Side-chain swaps in a nanobody modelled against a bacterial DUF2141 domain-containing protein

The starting design was a nanobody (VHH) that sat against a stretch of β-strands and the adjoining loop of a bacterial DUF2141 domain-containing protein. All structures and outcomes described here came from computational prediction, and none was measured. Residues are numbered sequentially along each chain, not by an antibody scheme.

Target sequence: MFAFAAWVGAAHGAQADSGLSSQINKEGGVIVKVTPRRLAPGAETWEFEVVFDTHTVALAGDPARFSVLVDAQGRTHSPLQWEGDPPGGHHRKGVLRFKPEPGRDGMIELRIEGVGGVPIRLFRWRLP

Starting nanobody sequence: QVQLVESGGGLVQAGGSLRLSCAASGSIFSLNARGWYRQAPGKQRELVAAITYLEITFYADSVKGRFTISRDNAKNTVYLQMNSLKPGDTAVYYCNLVFYDGGEKHEYWGQGTQVTVSS

Computed backbone of the complex, before any changes:
Amino acid sequence: MFAFAAWVGAAHGAQADSGLSSQINKEGGVIVKVTPRRLAPGAETWEFEVVFDTHTVALAGDPARFSVLVDAQGRTHSPLQWEGDPPGGHHRKGVLRFKPEPGRDGMIELRIEGVGGVPIRLFRWRLP
Amino acid sequence: QVQLVESGGGLVQAGGSLRLSCAASGSIFSLNARGWYRQAPGKQRELVAAITYLEITFYADSVKGRFTISRDNAKNTVYLQMNSLKPGDTAVYYCNLVFYDGGEKHEYWGQGTQVTVSS
């Protein structure tokens, strides 16, 4: 029997370069930490640092293929690329890069699918 | 809101095939996941297969290699291709649709379609 609730674990952590906090989700035997790094309207790219940690799950695939960003207008964006650790192992760290979006106050949401058998993990921030 | 309609069920001999369809209508968020569940008489409902927005798939062990889930987003329809059917696959099959809006889960279910596999 497989049943999921996607849960976003909020962490009270260090401020990132963007001024937005890290968020942590612990589900399916995999800890996923996401830290926005550059979200300014004039930045060359929007960047999210992502760390995957596990003791039990082989970390496979390309995060650019299993992640999507939902902007403040509800539109979806695929990553331009993942720059980080290759598949395999029990620890992967890297950066998901997206095309910058014109600024508008509101919620953005990074969705990561399928890691550790978890259909969806949600990471949400309010843009200033 | 969202309405889900299953079709494609029926009676089939063991070893046969069926293709289930589930069309969604109404106010459909594009960022949805779809699933097929089944319930046999006297048993709890179980997940059969699921497919995410980015088309990542999951299967119950009992159906791996025999069933294939797929989706057509232009038609808001999810499919379950069921091959090499066994009498133990006899059940009512339900589709669902799940999405998150503002972090809140929204889940919708179809009415179910009967699949009967004769020996």

In the starting model, Leu31 of CDR1 lay against target Val70, Thr76 and Arg111. In CDR2, Thr52 hydrogen-bonded to target Glu113 and touched Pro119, while Tyr53 rested on target Val68 and hydrogen-bonded to Thr76. Leu54 covered target Phe66, Ser67 and Glu113, with a backbone hydrogen bond to the last. Ile56 met target Glu113 and Gly114, and Phe58 lay over the target loop at Gly117 and Pro119. In CDR3, Tyr100 contacted target Ile120 and Leu122 and made a backbone hydrogen bond to Arg111. Each mutant was built on, and compared with, the current lead, initially this design. All swaps were in the nanobody.

1. Leu31→Gln + Thr52→Ala + Tyr53→Lys was predicted to destabilize the complex severely. The mutant could not be placed reliably on the target, so only the old contacts offered an explanation. Gln31 put a polar amide where leucine had met target Val70, Ala52 lacked the hydroxyl that had bonded to target Glu113, and Lys53 replaced the ring on target Val68 with a flexible, charged chain. Any of these could have contributed. The starting design remained the current lead.

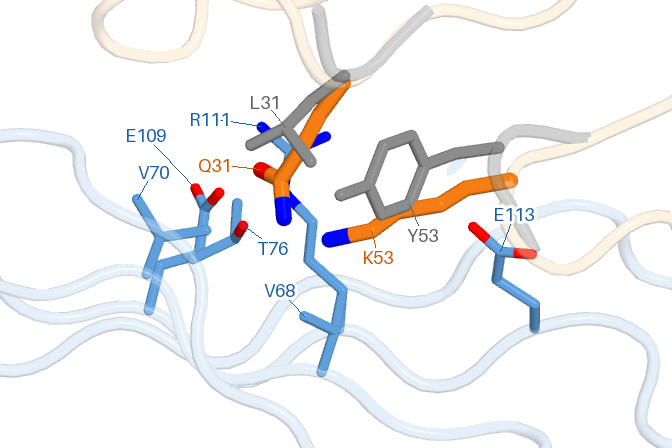
Leu31→Gln and Tyr53→Lys laid onto the earlier pose near target Val68, Val70, Thr76 and Arg111, with old side chains gray, new ones orange and target residues blue. Dashes in these pictures mark polar contacts in a single prediction; the discussion ignores those that don't recur across predictions.

2. For Thr52→Gly + Tyr53→Glu, the predicted effect was plainly negative. Both positions were reduced to grazing target Glu113, and the pose shifted. Ala33 reached target Ile120 and Ile56 reached target Phe66, but Phe58 left target Pro119 and Tyr100 lost its backbone bond to target Arg111. Removing a hydrogen-bond donor while placing a carboxylate near the acidic Glu113 probably suited this site poorly. Neither swap was kept.

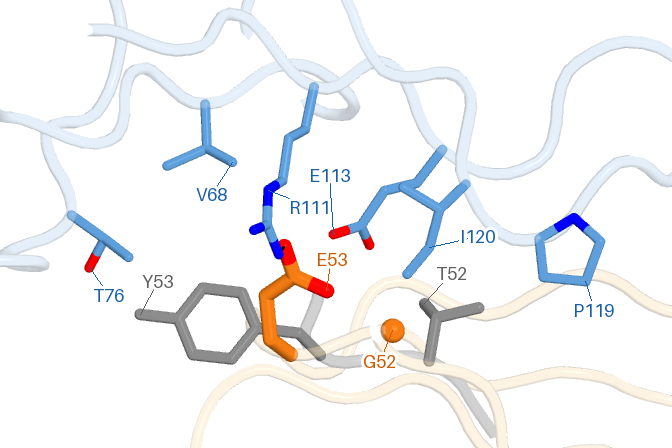
Thr52→Gly and Tyr53→Glu with target Val68, Thr76, Glu113 and Pro119.

3. Ile56→Val + Phe58→Asn was predicted to improve binding clearly. Val56 rested against target Phe66, whereas isoleucine had met Glu113 and Gly114. Asn58 stayed on target Gly117 but gave up Pro119. Elsewhere, Ala33 gained target Ile120, Leu31 lost target Val70, and Tyr53 exchanged its hydrogen bond to target Thr76 for a backbone bond to Glu113. The smaller side chains may have let CDR2 settle more comfortably beside the target loop, although their separate effects were unresolved. This mutant became the current lead.

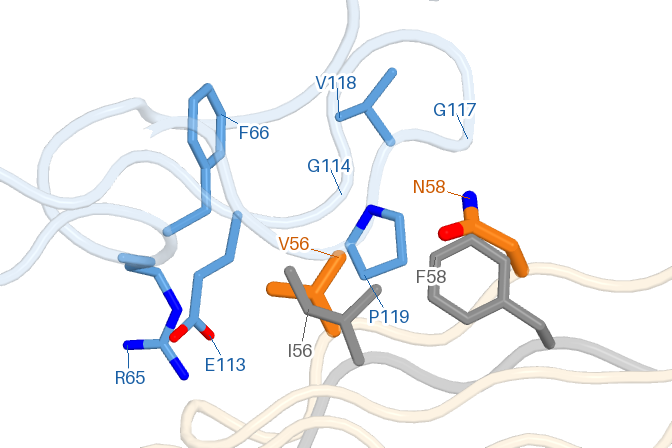
Ile56→Val and Phe58→Asn with target Phe66, Glu113, Gly114, Gly117 and Pro119.

4. Leu54→Gly + Gly102→Trp + Gly103→Met was predicted to diminish binding sharply, and no dependable pose emerged. In the current lead, Leu54 spanned target Phe66, Ser67, Val68 and Glu113, a patch that glycine had no side chain to cover. The two CDR3 glycines had only skirted the target around Arg124. Uncovering the patch was a plausible cause, but the added bulk in CDR3 could not be excluded. The swaps were discarded.

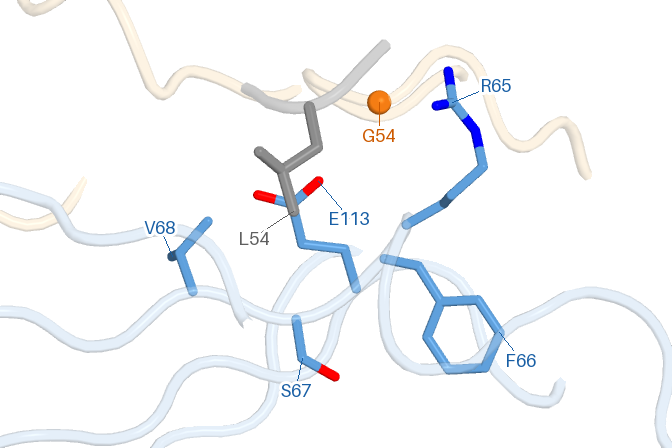
Leu54→Gly with target Phe66, Ser67, Val68 and Glu113.

5. Leu54→Pro + Asn58→Arg also had a strongly negative predicted effect. The model found no convincing arrangement for the pair of proteins. Proline has no backbone NH and restricts loop geometry, so it may have disrupted both the backbone bond to target Glu113 and the fit against Phe66. Arg58 meanwhile placed a long, charged chain where a compact amide had met target Gly117. The current lead was unchanged.

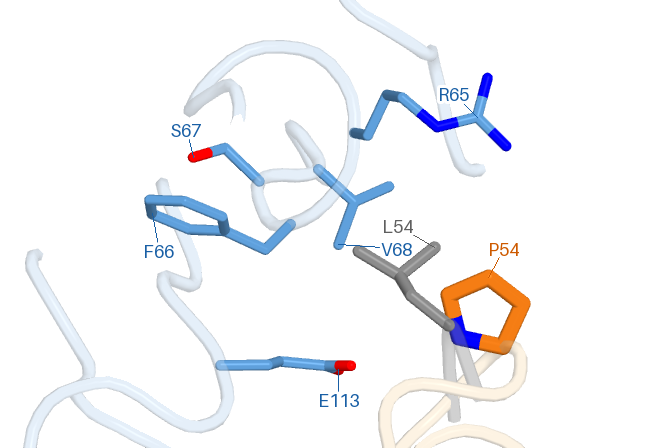
Leu54→Pro laid onto the earlier pose beside target Phe66, Ser67, Val68 and Glu113.

6. With Leu31→Trp + Thr52→Tyr + Leu54→Asp, the complex was predicted to be greatly destabilized. Its pose was too uncertain for new contacts to be read. Large rings had replaced Leu31, next to target Thr76 and Arg111, and Thr52, next to target Glu113 and Pro119. Asp54 brought a negative charge to a position that had touched both target Phe66 and Glu113. Crowding and charge repulsion were both possible, and none of the swaps was retained.

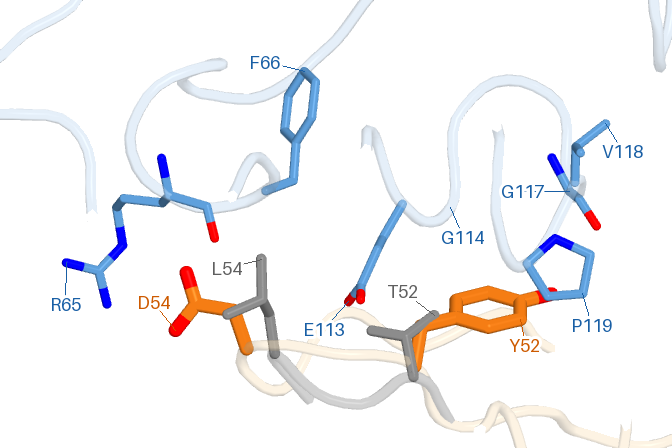
Thr52→Tyr and Leu54→Asp laid onto the earlier pose near target Phe66, Glu113 and Pro119.

7. Tyr53→Phe + Val98→Leu was predicted to stabilize the complex distinctly. Phe53 kept the backbone bond to target Glu113, although the ring's contact with Thr76 dropped away in this model. In CDR3, Val98 had scarcely reached target Pro119 and Ile120, whereas the longer Leu98 sat firmly against both. Better filling of this nonpolar surface was the likeliest explanation, but the leucine was not tested alone. Both swaps were carried forward.

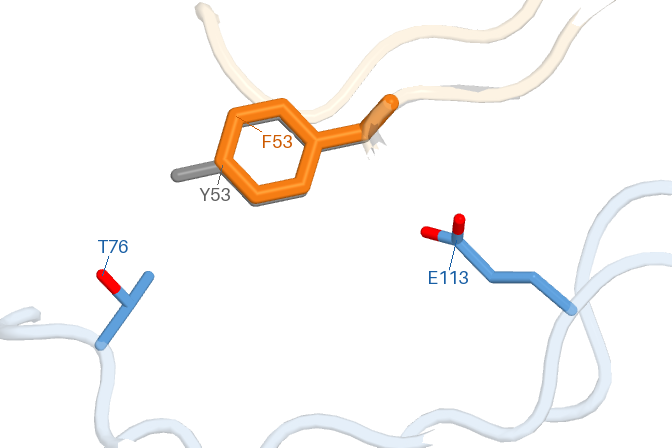
Tyr53→Phe with target Thr76 and Glu113.

8. Leu54→Trp + Asn58→Ser was predicted to impair binding heavily, leaving no well-defined pose. Asn58 had only brushed target Gly114 and Gly117 in the current lead, so it had little direct contact to lose. Leu54 had been closely engaged with target Phe66, Ser67, Val68 and Glu113, which suggested that the rigid indole was too large for the site. The mutant was set aside.

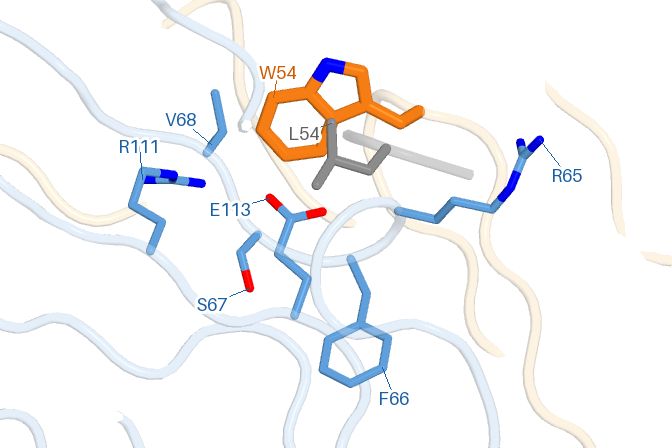
Leu54→Trp laid onto the earlier pose beside target Phe66, Ser67, Val68 and Glu113.

9. Glu55→Gly + Gly102→Arg + Glu107→Gln left predicted binding essentially unchanged. Positions 55 and 107 made no consistent contact with the target before or after, and Arg102 only grazed target Arg124, as glycine had. These positions appeared to lie outside the core of the interface, where even changes of charge could be tolerated. The current lead stood.

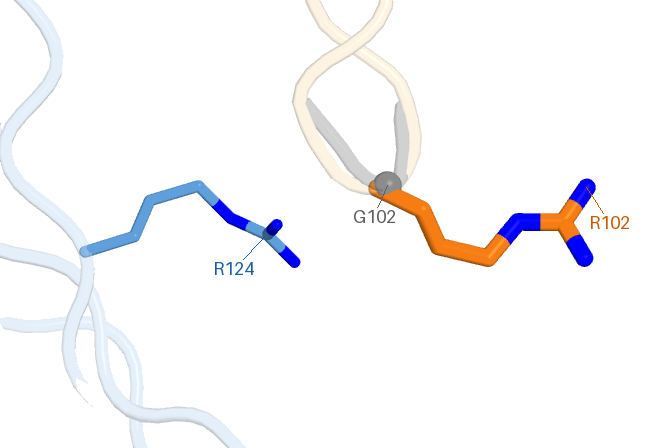
Gly102→Arg with target Arg124.

10. The predicted effect of Phe53→Tyr + Leu54→Lys was neutral. Both positions kept their backbone bonds to target Glu113. Lys54 still lay against target Phe66 and Glu113, and it lost Ser67 and Val68 while gaining a hydrogen bond to target Ser78. Its methylene chain may have stood in for part of the leucine while the amino group found a polar partner. Position 54 could therefore accept something other than leucine, but the swaps offered no advantage and were not adopted.

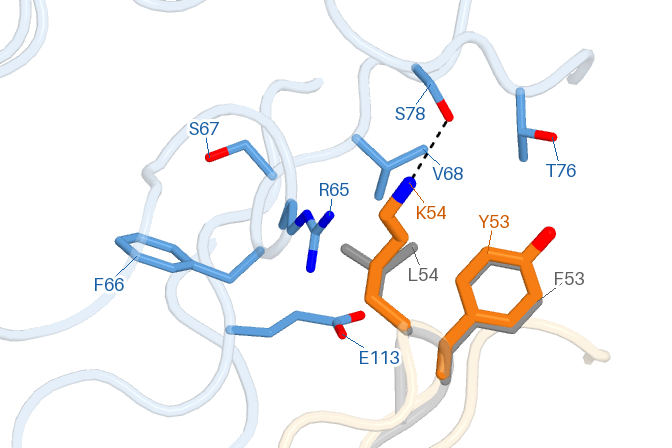
Phe53→Tyr and Leu54→Lys with target Phe66, Thr76, Ser78 and Glu113.

11. Gly102→Ala + Gly103→Lys was predicted neither to boost nor to diminish binding appreciably. Ala102 lightly touched target Glu109, Leu122 and Arg124. Lys103 lay against target Arg124, which glycine had merely approached. An added contact between two positively charged side chains at the rim was probably worth little, and the current lead was retained.

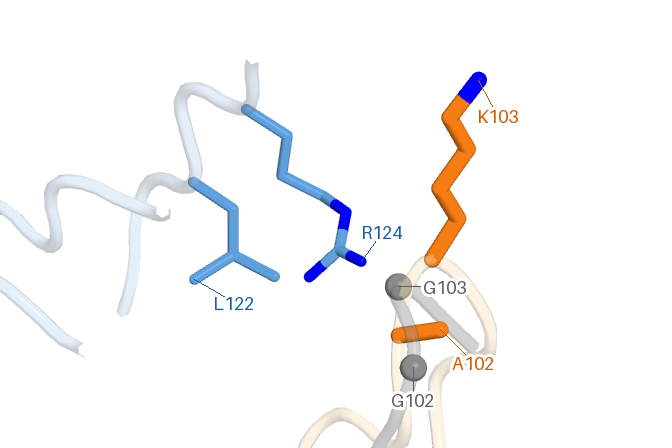
Gly102→Ala and Gly103→Lys with target Leu122 and Arg124.

12. Phe29→Ser + Gly102→Arg + Glu107→Gln was predicted to boost binding clearly. The contacts did not explain this: positions 29 and 107 had no persistent target partner on either side of the swap, and Arg102 again only skimmed target Arg124. The two CDR3 swaps had also been present in the neutral mutant 9. That pointed toward Ser29, perhaps acting through the shape of CDR1, but Glu55→Gly might instead have masked a benefit there. All three swaps entered the current lead.

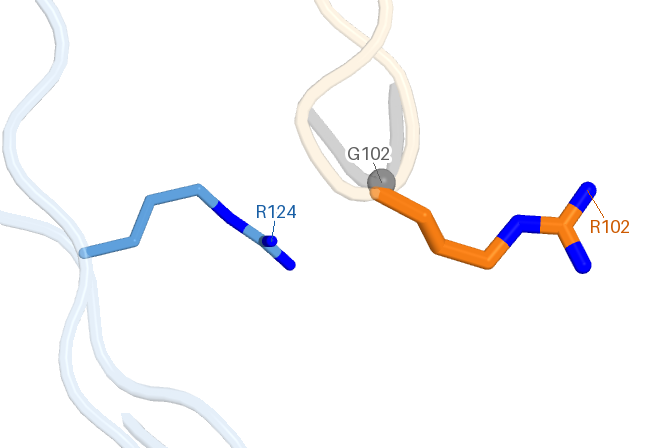
Gly102→Arg beside target Arg124.

13. For Thr52→Lys + Leu54→Arg, a large negative effect was predicted, and the nanobody had no reliable placement. Although both new residues were opposite in charge to target Glu113, complementary charge was evidently not enough. Because lysine had been tolerated at position 54, suspicion fell on losing the short, hydrogen-bonding Thr52 beside target Glu113 and Pro119. The broader head group of Arg54 might also have fitted poorly. Neither swap was taken further.

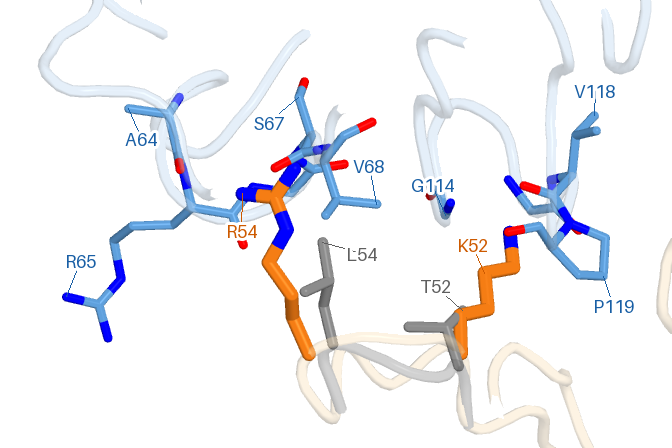
Thr52→Lys and Leu54→Arg laid onto the earlier pose near target Phe66, Val68, Gly117 and Pro119.

14. Leu31→Phe + Phe53→Trp was predicted to impair binding markedly. In the current lead, Leu31 had regained target Val70 and Phe53 rested on target Thr76. Phe31 kept target Thr76 and Arg111, including a backbone bond to the latter, but lost Val70. Trp53 left Thr76 and made only glancing contact with target Glu113. Enlarging two side chains that shared one part of the strand surface apparently spoiled their fit. The mutant was dropped.

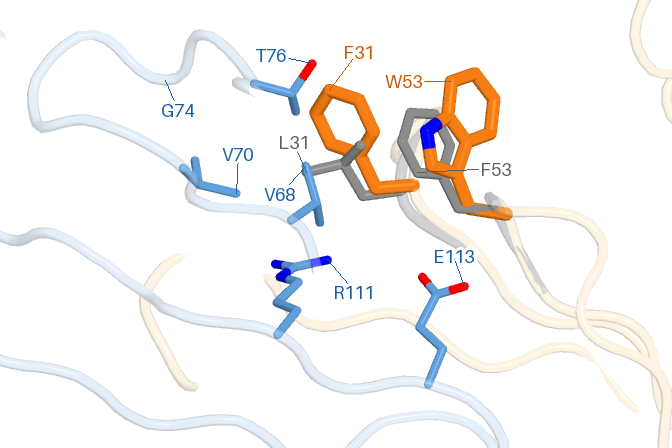
Leu31→Phe and Phe53→Trp with target Val70, Thr76, Arg111 and Glu113.

15. Leu54→Trp + Val56→Met + Arg102→Asp was predicted to destabilize the complex substantially. Trp54 lay on target Val68 and Thr76, having lost Phe66, Ser67 and Glu113 along with the backbone bond. Met56 kept target Phe66 but not Glu113. Thr52 also left target Pro119, and Asn58 left target Gly117, which framework residue Leu47 now touched. Asp102 formed a salt bridge with target Arg124, but this gain at the rim seemingly could not offset the disturbance of CDR2. The swaps were not kept.

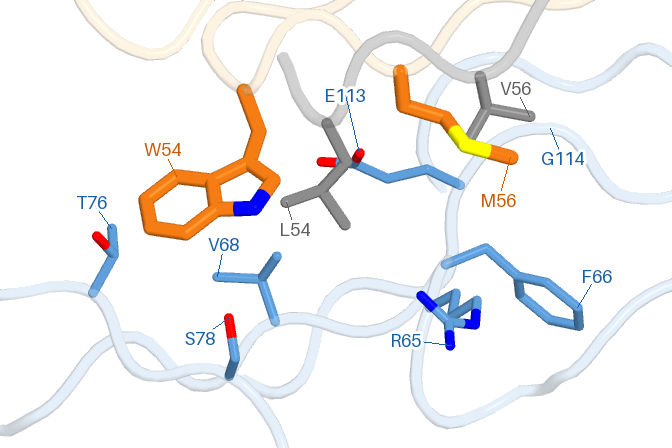
Leu54→Trp and Val56→Met with target Phe66, Val68, Thr76 and Glu113.

Mutant 12 was the best design overall. It carried Phe29→Ser + Tyr53→Phe + Ile56→Val + Phe58→Asn + Val98→Leu + Gly102→Arg + Glu107→Gln and was predicted to bind far better than the starting design, with a confidently modelled interface.

Final nanobody sequence: QVQLVESGGGLVQAGGSLRLSCAASGSISSLNARGWYRQAPGKQRELVAAITFLEVTNYADSVKGRFTISRDNAKNTVYLQMNSLKPGDTAVYYCNLLFYDRGEKHQYWGQGTQVTVSS

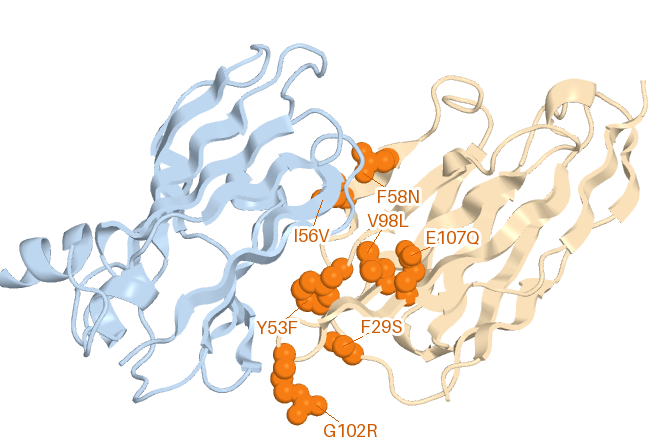
The whole final complex, with the target pale blue, the nanobody pale orange and the side chains that differ from the start as orange spheres.

Taken together, the predictions favored a CDR2 fitted closely around target Glu113. At position 52 they favored threonine, small and able to hydrogen-bond to that carboxylate. At position 54 they favored an aliphatic chain against target Phe66 with the backbone bond to Glu113 intact, which leucine supplied and lysine could match. Phenylalanine or tyrosine suited position 53 near target Thr76. Compact residues suited positions 56 and 58, with valine against target Phe66 and asparagine bonding to the backbone of target Gly114 in the final model. On the flanks, the preferred side chains were largely nonpolar: Leu31 against target Val70, Thr76 and Arg111, Ala33 against Ile120, Leu98 against Pro119 and Ile120, and Tyr100 against Ile120 and Leu122.

The predictions disfavored mutants that replaced Thr52 or Leu31, put lysine, glutamate or tryptophan at position 53, or put glycine, proline, aspartate, arginine or tryptophan at position 54. Because these swaps always came in combination, the case against any single one remained an inference. New contacts with target Arg124 brought no evident predicted gain, and the models favored preserving the fit around target Phe66, Glu113 and Pro119 over adding bulk there or contacts at the rim.